# Fitting a helical minibinder to acetoacetyl-CoA synthetase

The site on this Araneidae acetoacetyl-CoA synthetase posed a mixed chemical problem. Its strands and helices presented hydrophobic side chains among charged and polar ones, and a binder had to cover the former without leaving the latter buried and unpaired.

Target sequence: MKDCVVVSQYNKEMDERVILFVKMLPGHTLTDEVKERIKKIIEHHLTHEHVPNITMETPDIPYNLNGKKLNGIVKKLINKKPLQNADTVINPSSLEFFRNVDLGEF

Starting binder, 74 residues: QDPEDALEEAEERMLEEIMDAFRRALRRLRREIREGSGLSEEEREELEFLMSIFFSFMEYYEERRRRRRRRRSQ

All structures and effects on binding described here were computed, and none was checked by experiment.

## A21L, E46L and F57G

In the starting binder, Ala21 grazed target Leu46, Glu46 formed a salt bridge with target Arg37, and Phe57 lay against target Val6, Ile42 and Pro52. Changing all three gave a poorer predicted binder, with no reliable placement on the target. Losing the ring and the charge pair were both plausible causes.

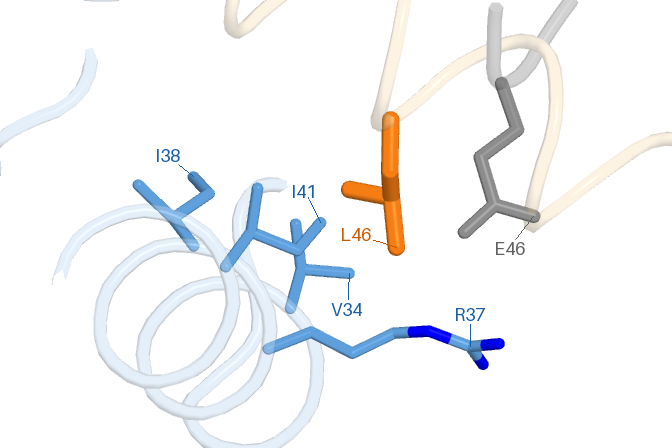
E46L near target Arg37 and Ile41, with the old side chain gray, the new one orange and target residues blue. In every panel, a dashed line is a polar contact in that particular model; the text counts only contacts that most of the models share.

## S56W and Y60K

Binder Ser56 hydrogen-bonded to the target's Cys4 backbone and Lys69. Binder Tyr60 covered target Val6 and Val7 and hydrogen-bonded to Ser8 and Glu16. The variant came out behind in the prediction and lacked a clear binding mode, perhaps through crowding at 56 or a charge beside the valines.

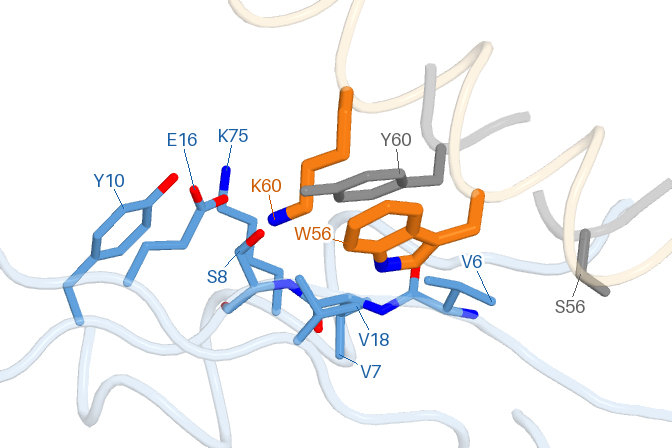
S56W and Y60K laid onto the earlier design's pose, near target Val6, Val7 and Glu16.

## Y60F

This change removed only the hydroxyl of binder Tyr60, the partner of target Ser8 and Glu16. The variant was a better predicted binder and became the current lead. Phe60 kept target Val6 and Val7 and added Val18, suggesting that nonpolar contact mattered more here than the hydrogen bonds.

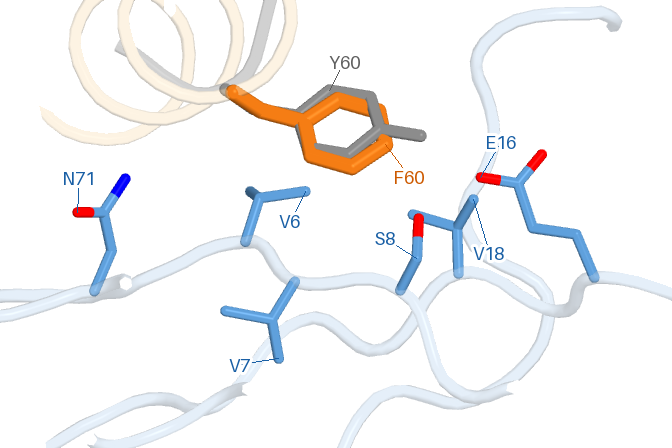
Y60F beside target Val6, Val7, Ser8, Glu16 and Val18.

## L50I, F57Q and Y61F

Binder Leu50 touched target Ile41, Phe57 occupied the patch around target Val6 and Ile42, and Tyr61 hydrogen-bonded to target His50. In the prediction, this variant came out far behind the current lead. No dependable complex emerged; polar glutamine on a hydrophobic patch was one suspect among the three changes.

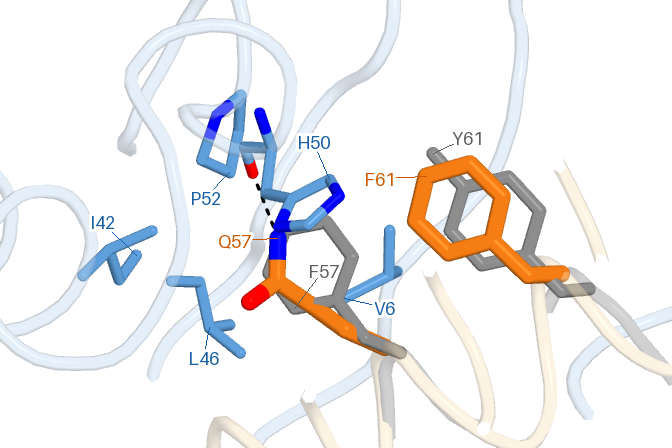
F57Q and Y61F near target Val6, Ile42 and His50.

## Y61W

Tryptophan replaced binder Tyr61, the hydrogen-bond partner of target His50. The result was a poorer predicted binder. Its placement was uncertain, but the larger ring may have fitted badly beside the histidine.

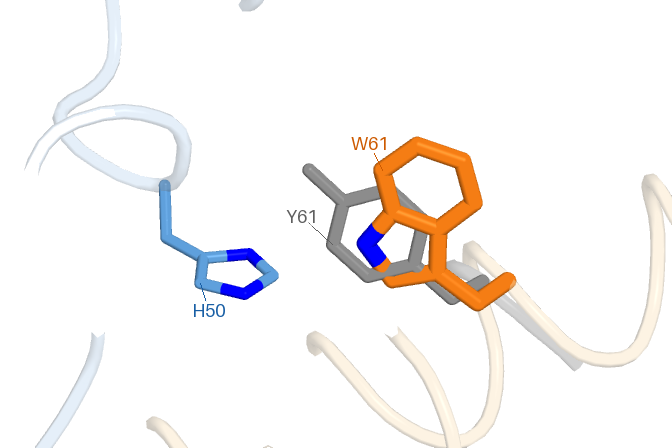
Y61W beside target His50.

## F60N

Binder Phe60 rested on target Val6, Val7 and Val18. With asparagine there, the variant came out behind in the prediction. Its contacts were unresolved, though a small polar amide would probably cover those valines poorly.

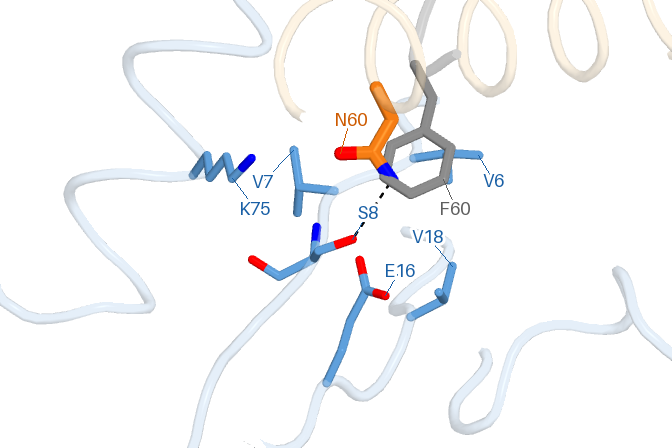
F60N near target Val6, Val7 and Val18.

## S56Y

Binder Ser56, which bonded to the target's Cys4 backbone and Lys69, was now changed alone. Tyrosine made a far poorer predicted binder, without a trustworthy pose. As with tryptophan earlier, a large ring probably lacked room so close to the target strand.

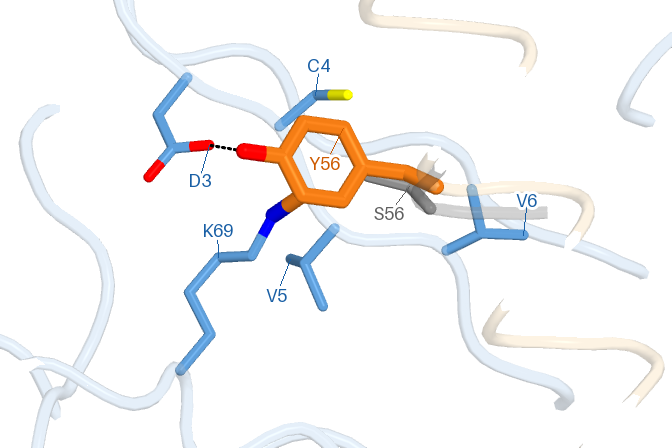
S56Y beside target Cys4 and Lys69.

## F57E and E63A

Binder Phe57 covered target Val6, Ile42 and Pro52, whereas Glu63 only brushed target Asn71. The variant came out far behind in the prediction and could not be placed reliably. Burying a carboxylate is costly, which made F57E the likelier cause.

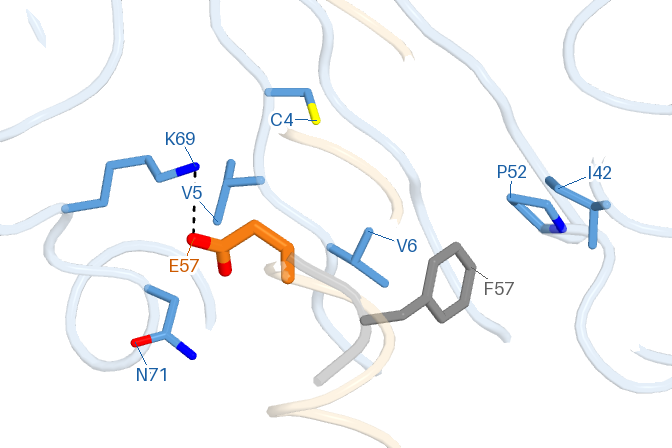
F57E near target Val6, Ile42 and Pro52.

## L50M and I53L

Binder Leu50 contacted target Ile41, and Ile53 contacted target Met1 and Ile38. This pair came out ahead in the prediction and joined Y60F in the current lead.

Met50 spanned target Ile41 and His45, while Leu53 met target Cys4, Leu20 and Ile42. Neighboring binder residues also gained contacts, although Tyr61 lost its bond to target His50. Differently shaped hydrophobic side chains apparently fitted better, but neither change was tested alone.

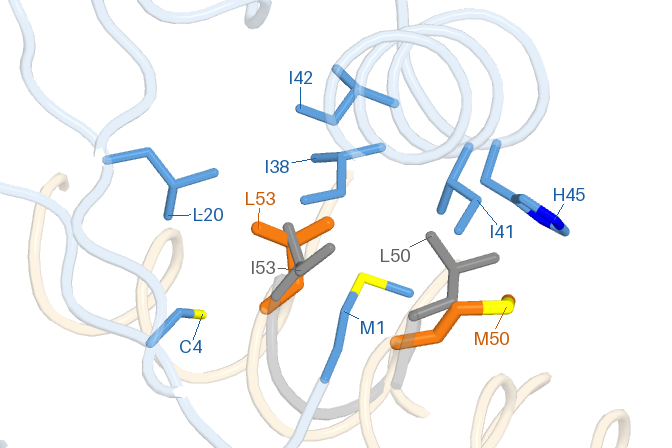
L50M and I53L among target Cys4, Leu20, Ile41, Ile42 and His45.

## E45V and R64H

Binder Glu45 skimmed target Leu25, and Arg64 formed a salt bridge with target Glu16. Replacing both yielded a poorer predicted binder. Val45 made only glancing contacts and His64 had no lasting partner, so the missing salt bridge was a likely contributor.

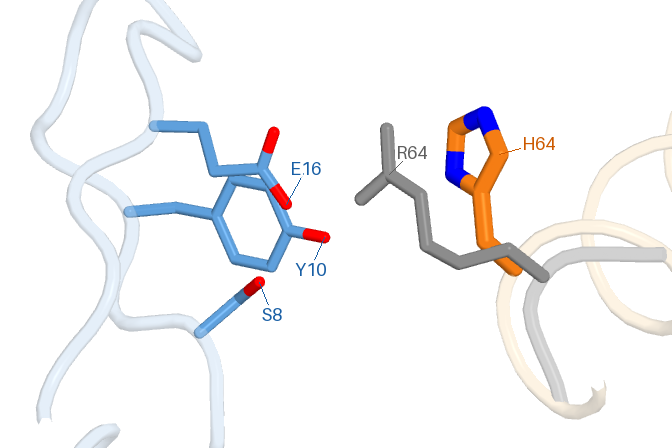
R64H near target Tyr10 and Glu16.

## F49N, M50D and F54W

Binder Phe49 touched target Met1, Cys4, Val22 and Ile38; Met50 and Phe54 together covered target Ile41, His45 and Leu46. The variant was a far poorer predicted binder. Asn49 retained only target Met1, and Asp50 scarcely reached Ile41. Trp54 broadened its contacts, but presumably could not offset two polar replacements.

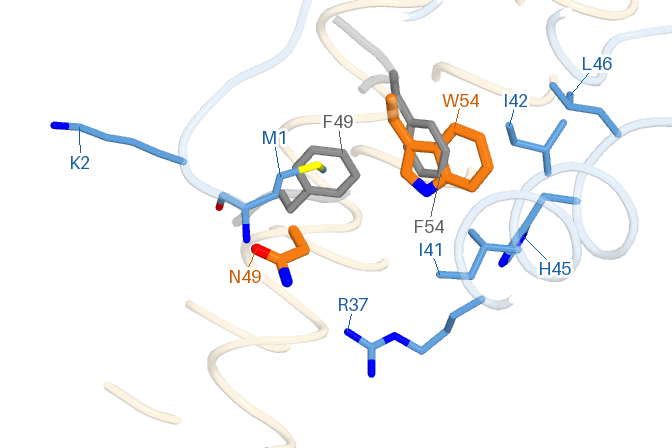
F49N and F54W near target Met1, Ile41, His45 and Leu46.

## E17G

Glu17, on the binder's first helix, hydrogen-bonded to target His50. The glycine variant came out about level in the prediction and was not kept. Gly17 merely grazed target Leu46, suggesting that the bond was dispensable.

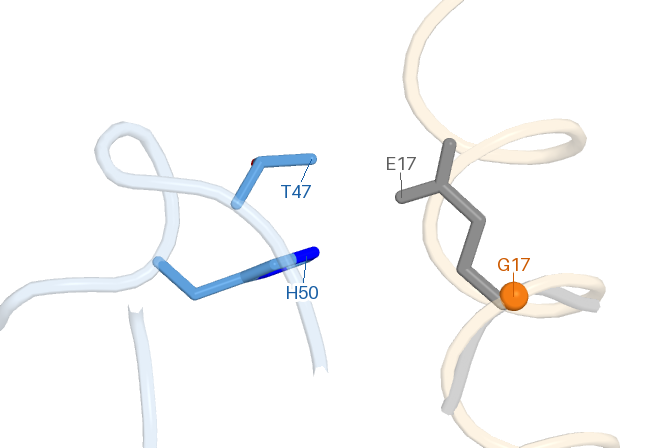
E17G near target Thr47 and His50.

## S52L and R67E

Binder Ser52 hydrogen-bonded to target Asp3, Lys69 and the Cys4 backbone. Binder Arg67 bonded to target Tyr10 but sat near positively charged Lys75. Predicted binding was essentially unchanged, and the current lead stayed. Leu52 leaned on target Asp3 and Glu67 paired with target Lys75, possibly balancing the lost hydrogen bonds.

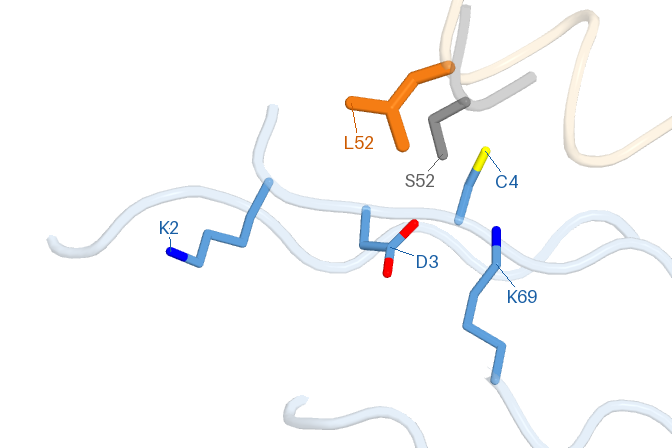
S52L beside target Asp3, Cys4 and Lys69.

## F22Y, M58Y and Y61H

Binder Phe22 and Met58 had no persistent target contacts, while Tyr61 rested against target His50. The variant came out far ahead in the prediction and became the current lead.

His61 both touched and hydrogen-bonded to target His50, and binder Phe57 gained target Leu46. Neither new tyrosine engaged the target steadily. A compact polar ring may have suited position 61, although indirect effects of the tyrosines could not be excluded.

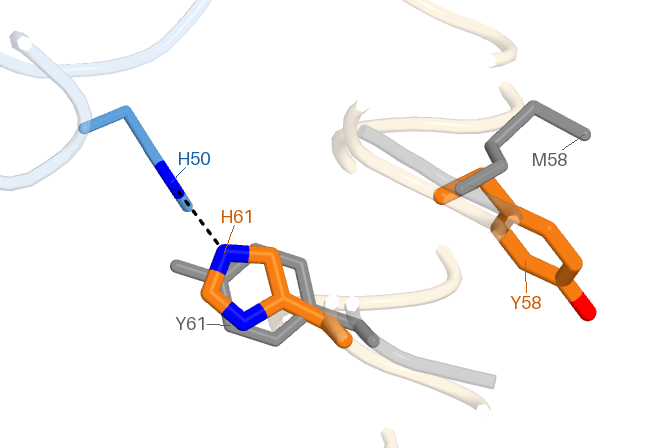
Y61H and M58Y with target His50.

## S56G, R67E and S73A

Binder Ser56 still bonded to target Cys4 and Lys69, Arg67 lay near target Lys75, and Ser73 had no stable target partner. These changes produced a poorer predicted binder. Glu67 again formed its salt bridge, but Gly56 lost the hydrogen bonds, suggesting that smallness alone was insufficient at 56.

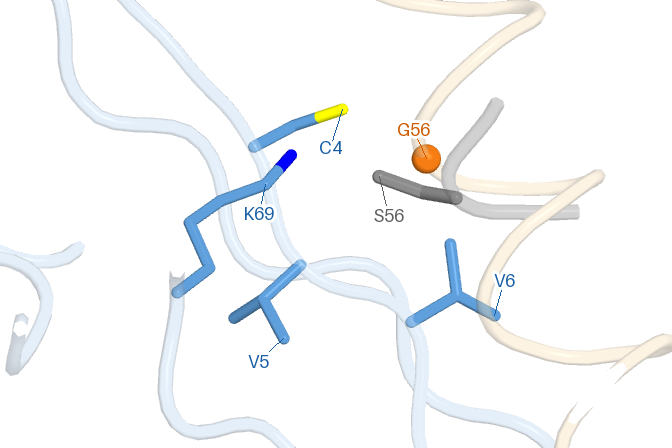
S56G near target Cys4, Val6 and Lys69.

## E63M

Binder Glu63 made no sustained contact with the target. Methionine left the variant roughly even with the current lead in the prediction and was not retained. Met63 reached target Asn71 and Lys75, but these contacts brought no evident benefit.

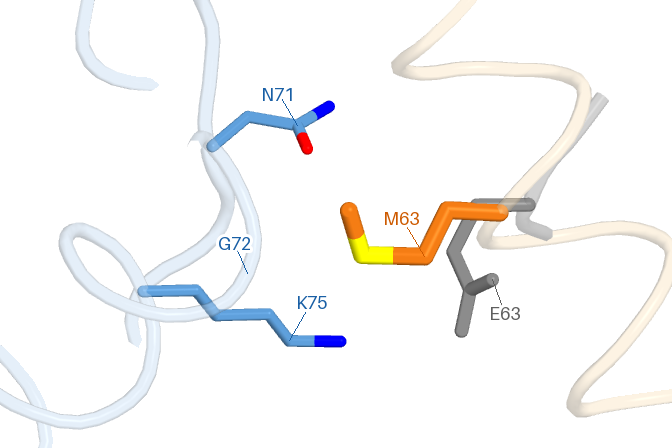
E63M beside target Asn71 and Lys75.

## G36S and F57L

Gly36 lay in a binder loop without steady target contact; Phe57 touched target Val6, Ile42, Leu46 and His50. The variant came out far behind in the prediction. Ser36 remained unengaged, and Leu57 kept only target Val6 and Ile42. Leucine probably covered too little surface, though the loop change may also have mattered.

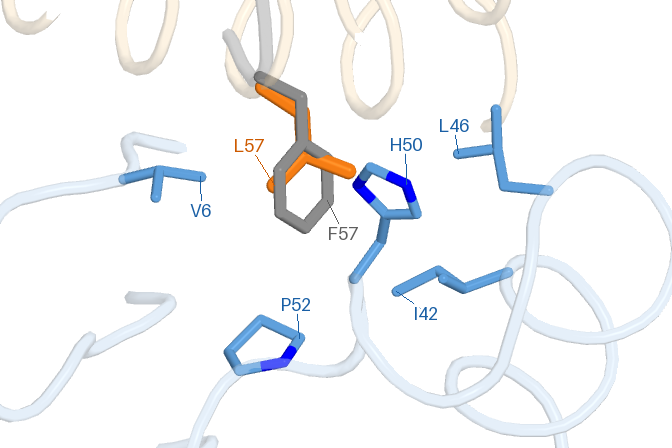
F57L among target Val6, Ile42, Leu46 and His50.

## The resulting design and the target's preferences

The best design carried F22Y, L50M, I53L, M58Y, Y60F and Y61H. It was a far better predicted binder than the start, with a confidently modelled interface.

Final sequence: QDPEDALEEAEERMLEEIMDAYRRALRRLRREIREGSGLSEEEREELEFMMSLFFSFYEFHEERRRRRRRRRSQ

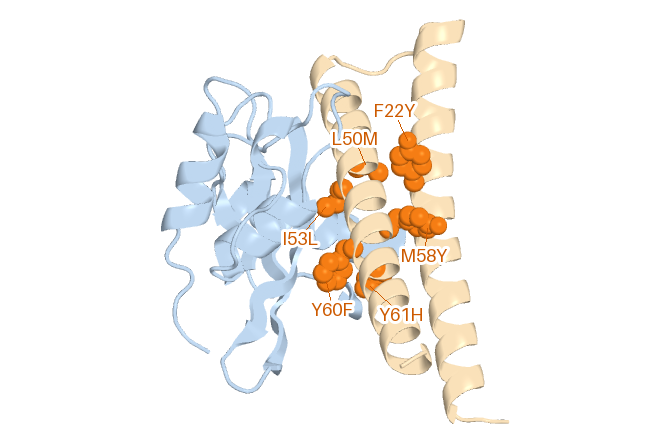
The final complex, with the target pale blue, the binder pale orange and side chains differing from the start as orange spheres.

The predictions favored a hydrophobic face on the binder's second helix: Phe49, Met50, Leu53, Phe54, Phe57 and Phe60. At 60, beside the target's valines, phenylalanine did better than tyrosine or asparagine. Every variant lacking Phe57 fell behind, although each carried other changes.

Around that face, they favored small, hydrogen-bonding Ser56 against the target's Cys4 backbone and, on evidence from combined changes, His61 beside target His50 and Arg64 opposite target Glu16. Binder positions 17 and 63 appeared tolerant. The predictions argued against large rings at 56, tryptophan at 61, and polar or charged replacements within the hydrophobic face.